Q: A tryptophan on the target meets the middle helix of this 64-residue minibinder. The target is bacterial very short patch repair endonuclease.

Target sequence: MADKLTRVRRSWNMSRIKGRDTRPELRLRSLLHRAGFRFRLHAKQLPGRPDVLLPKYRTAIFVHGCFWHRHPGCLNATTPSTRRKFWQDKFDGNVRRDQRNLAALKAAGWTVYTIWECDLERDAEGAVRRLTNEIRGEG

Starting binder: SEEEEFEEAFKSFMEGFMNLMGDDFKFENEEEDMMEFQDFTSGGSREDKQLLFKAFEEFLAQFQ

How should I read the comparisons?

A: The structures are computed rather than measured, so every effect on binding is a prediction too. That tryptophan is target Trp68. All swaps are in the binder, and each candidate is built from, and compared with, the best design so far.

Q: What does Asp23Val + Gly44Leu do?

A: Both sit in loops: Asp23 has no lasting target contact, and Gly44 grazes target Trp12. Predicted affinity is higher, and both swaps carry forward. Neither new side chain settles against the target, so the contacts leave the gain unexplained.

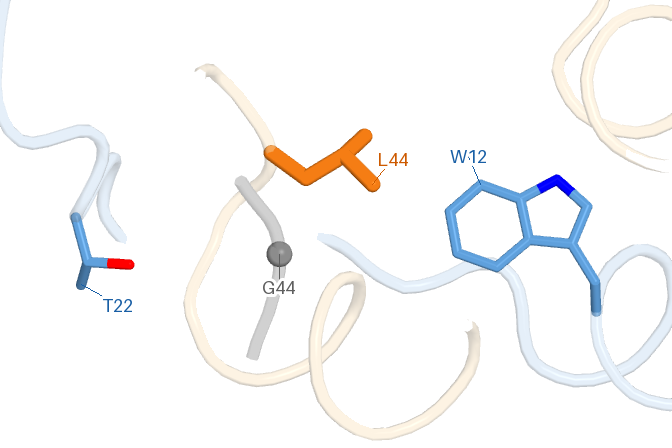
Gly44Leu is shown with the old residue gray, the new one orange, and target Trp12 and Thr22 blue. In every panel, a dashed line is a polar contact in that particular model; a bond that most other predictions lack is treated as absent in the text.

Q: And Phe53Val, in the third helix?

A: Phe53 rests against target Phe67. The swap is predicted to be harmful and is dropped. Valine loses that contact, probably because it is too short to reach the target's ring.

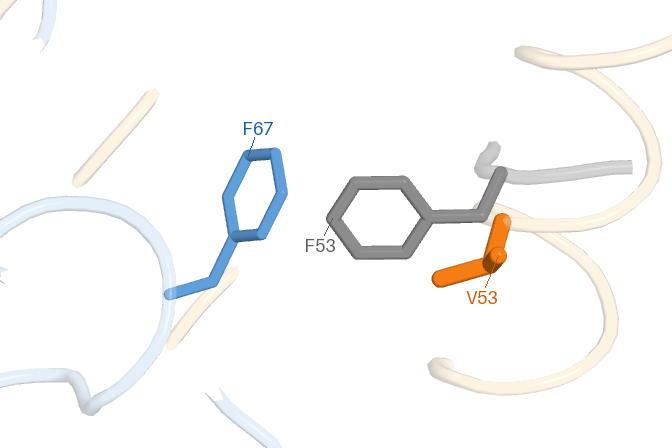
Phe53Val appears beside target Phe67.

Q: What about Leu20Val + Leu52Phe?

A: Leu20, in the first helix, lies against target Arg9 and Trp12; Leu52, in the third, has no regular target partner. Predicted affinity is much higher, making this the best design so far. Val20 keeps only Arg9, and Phe52 makes no firm contact. Elsewhere, binder Phe6, Phe56 and Leu60 gain target Trp87, Pro80 and Thr82, respectively, while binder Phe13 leaves target Leu5. The helices may seat better, though neither swap can take sole credit.

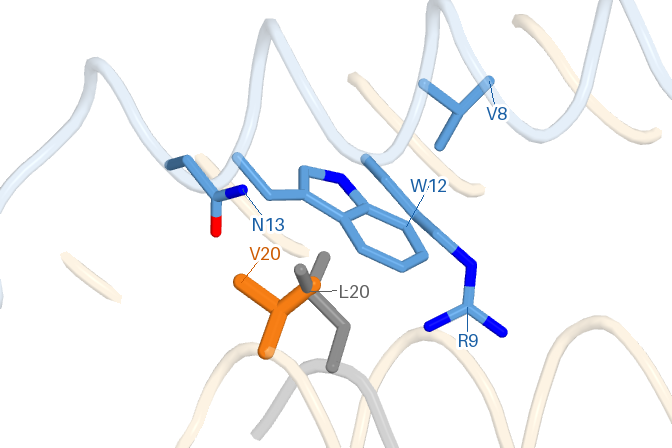
Leu20Val is drawn with target Val8, Arg9, Trp12 and Asn13.

Q: How does Asn19Tyr + Asp48Leu fare?

A: Asn19, in the first helix, brushes target Arg9, and Asp48, in the third, brushes target Arg16. Predicted affinity is about the same, so neither swap stays. Tyr19 forms a backbone hydrogen bond with Arg9 and Leu48 leans on target Trp12, but new contacts need not bring a net gain.

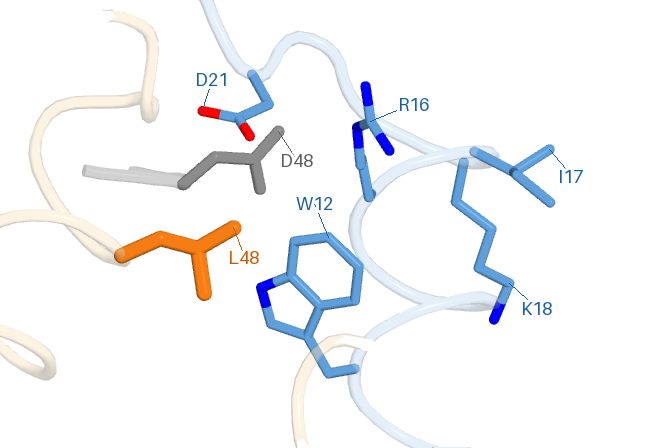
Asp48Leu appears with nearby target residues, including Trp12 and Arg16.

Q: What happens with Thr41Ser, in the middle helix?

A: Thr41 hydrogen-bonds to target Trp68. The swap is predicted to be harmless, but is not adopted. Serine keeps the hydroxyl and the bond, suggesting that threonine's methyl group matters little.

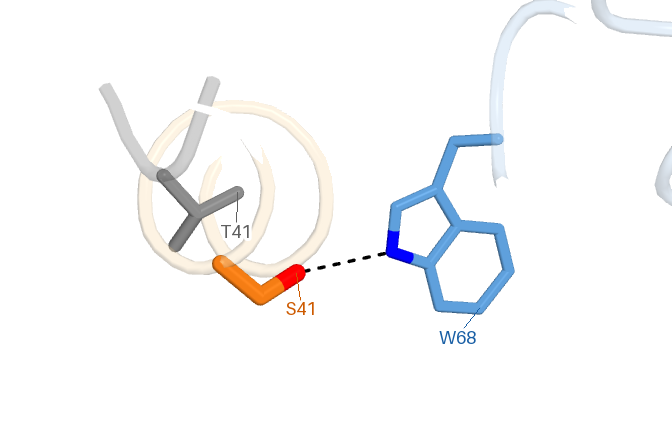
Thr41Ser is shown beside target Trp68.

Q: And Glu3Leu + Arg46Met?

A: Glu3, in the first helix, skims target Arg83, while Arg46, in the third, skims target Glu121. With predicted affinity essentially unchanged, the pair is set aside. Leu3 grazes target Phe86, Met46 lies against Glu121, and binder Ser45 meets target Thr22. These contacts may be too peripheral to matter.

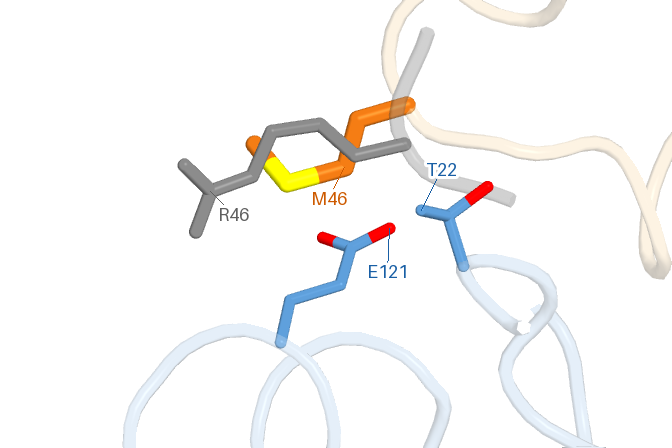
Arg46Met is drawn with target Thr22 and Glu121.

Q: What comes of Thr41Val + Ser45Asn?

A: Thr41 has its hydrogen bond to target Trp68, and loop residue Ser45 lightly touches target Thr22 and Arg23. Predicted affinity is lower, so the candidate is dropped. Val41 only grazes Trp68, although binder Phe52 now rests on that ring; Asn45 adds a faint contact with target Ser15. Losing the hydroxyl is a plausible cause, since serine is tolerated at 41, but Asn45 could contribute.

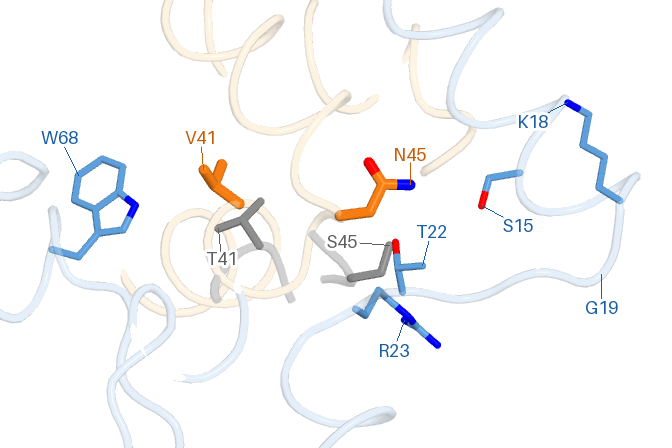
Thr41Val + Ser45Asn appears with target residues including Ser15, Thr22, Arg23 and Trp68.

Q: How about Leu60Met, late in the third helix?

A: Leu60 nestles against target Pro80, Thr82 and Trp87. The swap is predicted to be harmless, and leucine stays. Methionine keeps Trp87 and trades the others for target Arg83, so a flexible hydrophobic chain seems to serve about equally well.

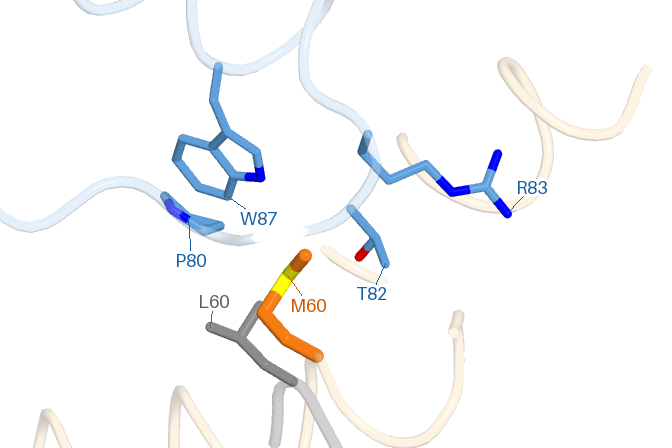
Leu60Met is shown among target Pro80, Thr82, Arg83 and Trp87.

Q: What does Phe6Tyr + Gln62Leu change?

A: Phe6, in the first helix, sits against target Arg83, Phe86 and Trp87; Gln62, in the third, brushes target Met1 and Lys4. Predicted affinity holds roughly level, and neither swap is kept. Tyr6 preserves the packing and hydrogen-bonds to Trp87. Leu62 meets target Lys4 and Val8, with a backbone hydrogen bond to Lys4. Other changes may cancel out: binder Glu2 gains a salt bridge to Arg83, for example, while binder Val20 loses target Arg9.

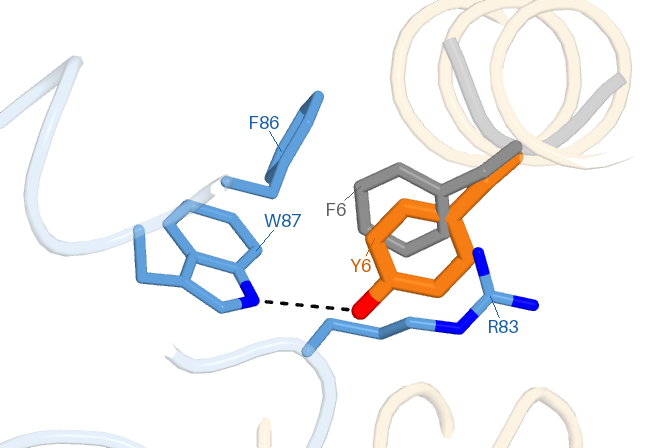
Phe6Tyr is drawn with target Arg83, Phe86 and Trp87.

Q: And Leu51Glu + Leu60Ile, both in the third helix?

A: Leu51 lies on target Trp12, and Leu60 on target Pro80, Thr82 and Trp87. The pair is predicted to be harmless, though it goes no further. Ile60 keeps the same partners, while Glu51 has no stable one, suggesting that its Trp12 contact is dispensable.

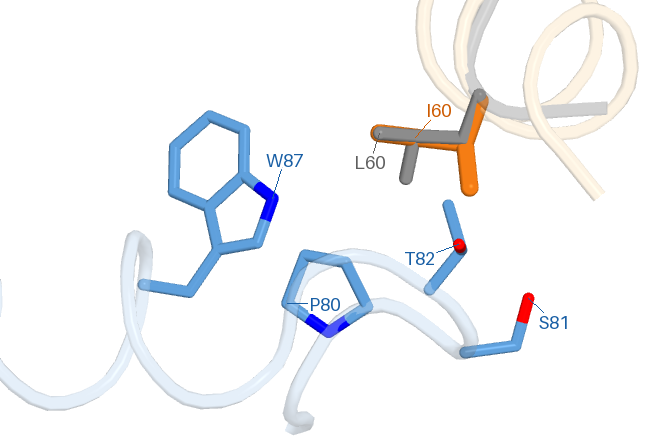
Leu60Ile appears near target Pro80, Ser81, Thr82 and Trp87, with the old binder overlaid on the new pose.

Q: What about Ser42Asp, in the middle helix?

A: Ser42 lightly touches target Pro24, Gly65, Trp68 and Glu117. The swap is predicted to be helpful and joins the best design so far. Asp42 hydrogen-bonds to target His69, and binder Arg46 settles against target Thr22. A carboxylate is a good hydrogen-bond acceptor, which may outweigh both the nearby negative charge of Glu117 and a lost salt bridge between binder Lys49 and target Glu121.

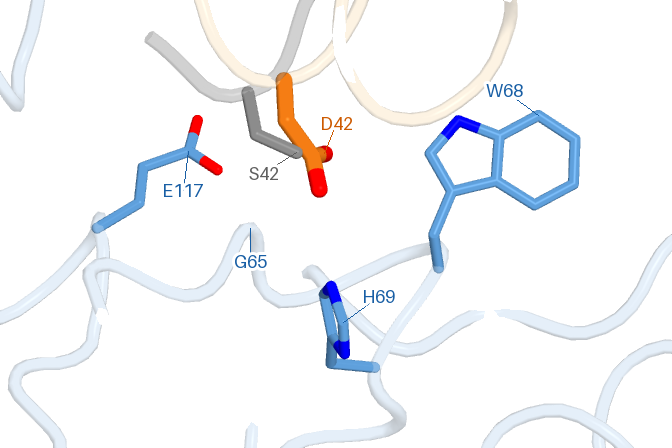
Ser42Asp is shown with target Gly65, Trp68, His69 and Glu117.

Q: How does Phe53Val behave in this background?

A: Phe53 still rests on target Phe67. Predicted affinity is again lower, so phenylalanine stays. Valine makes no lasting contact, and binder Lys49 loses its packing against target Glu117. The same outcome in both backgrounds supports a need for the ring's reach.

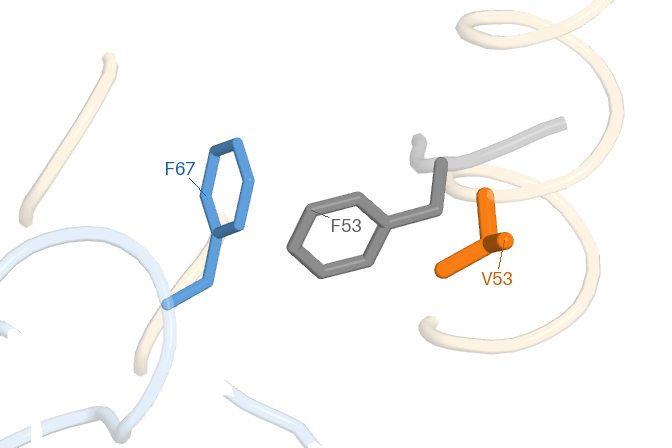
Phe53Val is drawn next to target Phe67.

Q: And Phe6Leu?

A: Phe6 contacts target Arg83, Phe86 and Trp87. This swap is predicted to be harmful and is discarded. Leucine loses Trp87 and the binder shifts: its Phe10 leaves target Phe86, and its Glu7 replaces its Glu30 in a salt bridge to target Lys90. Since tyrosine preserves the packing, this patch probably prefers a broad aromatic ring.

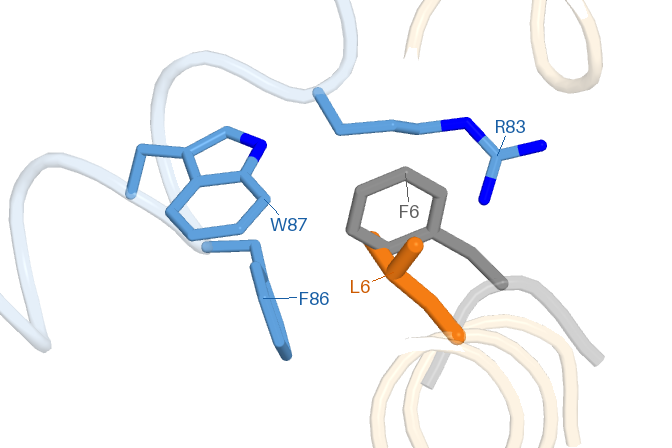
Phe6Leu appears with target Arg83, Phe86 and Trp87.

Q: What does Met35Leu do in the middle helix?

A: Met35 lies along target Arg97. Predicted affinity hardly moves, and methionine remains. Leucine makes the same contact, so either nonpolar chain apparently suits the arginine.

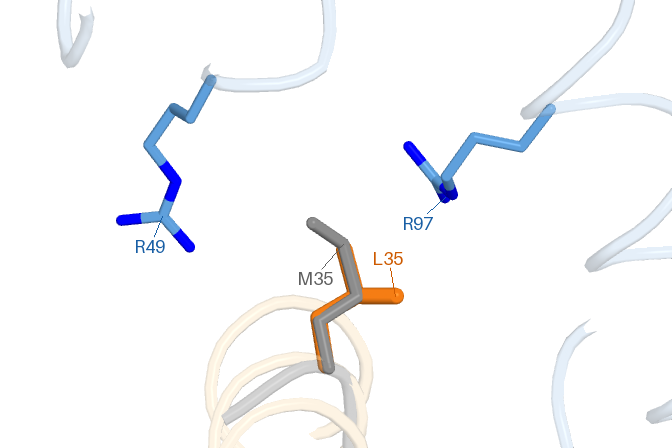
Met35Leu is shown with target Arg49 and Arg97.

Q: And the combination Met35Leu + Glu36Lys?

A: Met35 has target Arg97 as its partner, and neighboring Glu36 grazes target Leu5. The pair is predicted to be harmless but is not retained. Leu35 keeps Arg97, and Lys36 finds no consistent partner, perhaps explaining why the charge reversal is tolerated. Among other changes, binder Glu31 gains a salt bridge to Arg97, while binder Arg46 loses target Thr22.

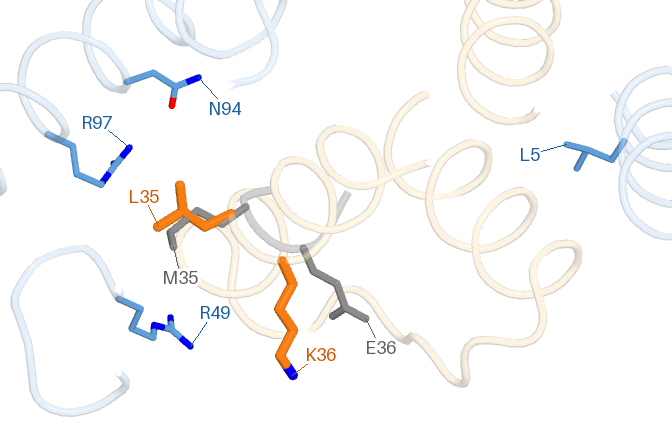
Met35Leu + Glu36Lys is drawn with target Leu5, Arg49, Asn94 and Arg97.

Q: What about Met34Ile + Phe40Gly, in the same helix?

A: Met34 presses against target Trp68, and Phe40 skims target Arg9. Predicted affinity is much lower, and the candidate is dropped. Neither new residue holds a target contact, and the binder shifts, its Phe37 losing Trp68 and its Glu30 losing target Lys90. Branched isoleucine may fit the tryptophan poorly, and glycine may loosen the helix, but their effects cannot be separated.

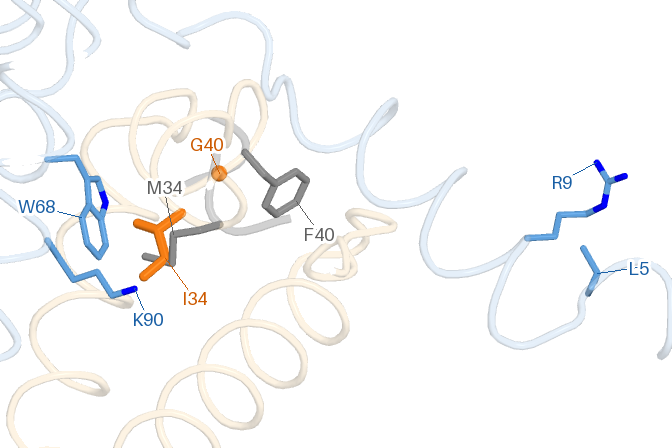
Met34Ile + Phe40Gly appears with target Leu5, Arg9, Trp68 and Lys90.

Q: Which design comes out best overall?

A: The one carrying Leu20Val + Asp23Val + Ser42Asp + Gly44Leu + Leu52Phe. Its predicted affinity is much higher than the starting binder's, and its interface is modeled with confidence.

Final binder: SEEEEFEEAFKSFMEGFMNVMGVDFKFENEEEDMMEFQDFTDGLSREDKQLFFKAFEEFLAQFQ

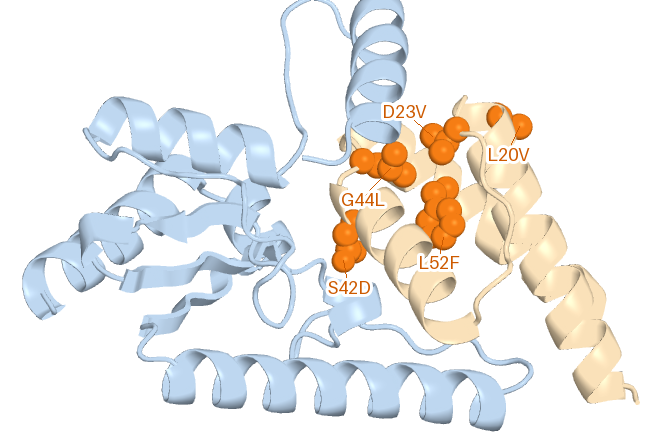
The final complex shows the target pale blue, the binder pale orange, and side chains that differ from the start as orange spheres.

Q: So what does this target want from a binder?

A: The predictions favor aromatic rings at binder position 6, against target Phe86 and Trp87, and at 53, against target Phe67. Around target Trp68, they favor keeping binder Met34, Phe37 and Gln38, with a hydroxyl at 41 and an aspartate at 42 to reach target His69. Binder positions 35 and 60 accept the similar hydrophobic chains tried. Val20 with Phe52, and Val23 with Leu44, are supported only as pairs in the binder.

The predictions argue against smaller aliphatic chains at binder positions 6 and 53. Less certainly, because those swaps come in pairs, they also discourage removing the hydroxyl at 41 or placing isoleucine at 34 and glycine at 40.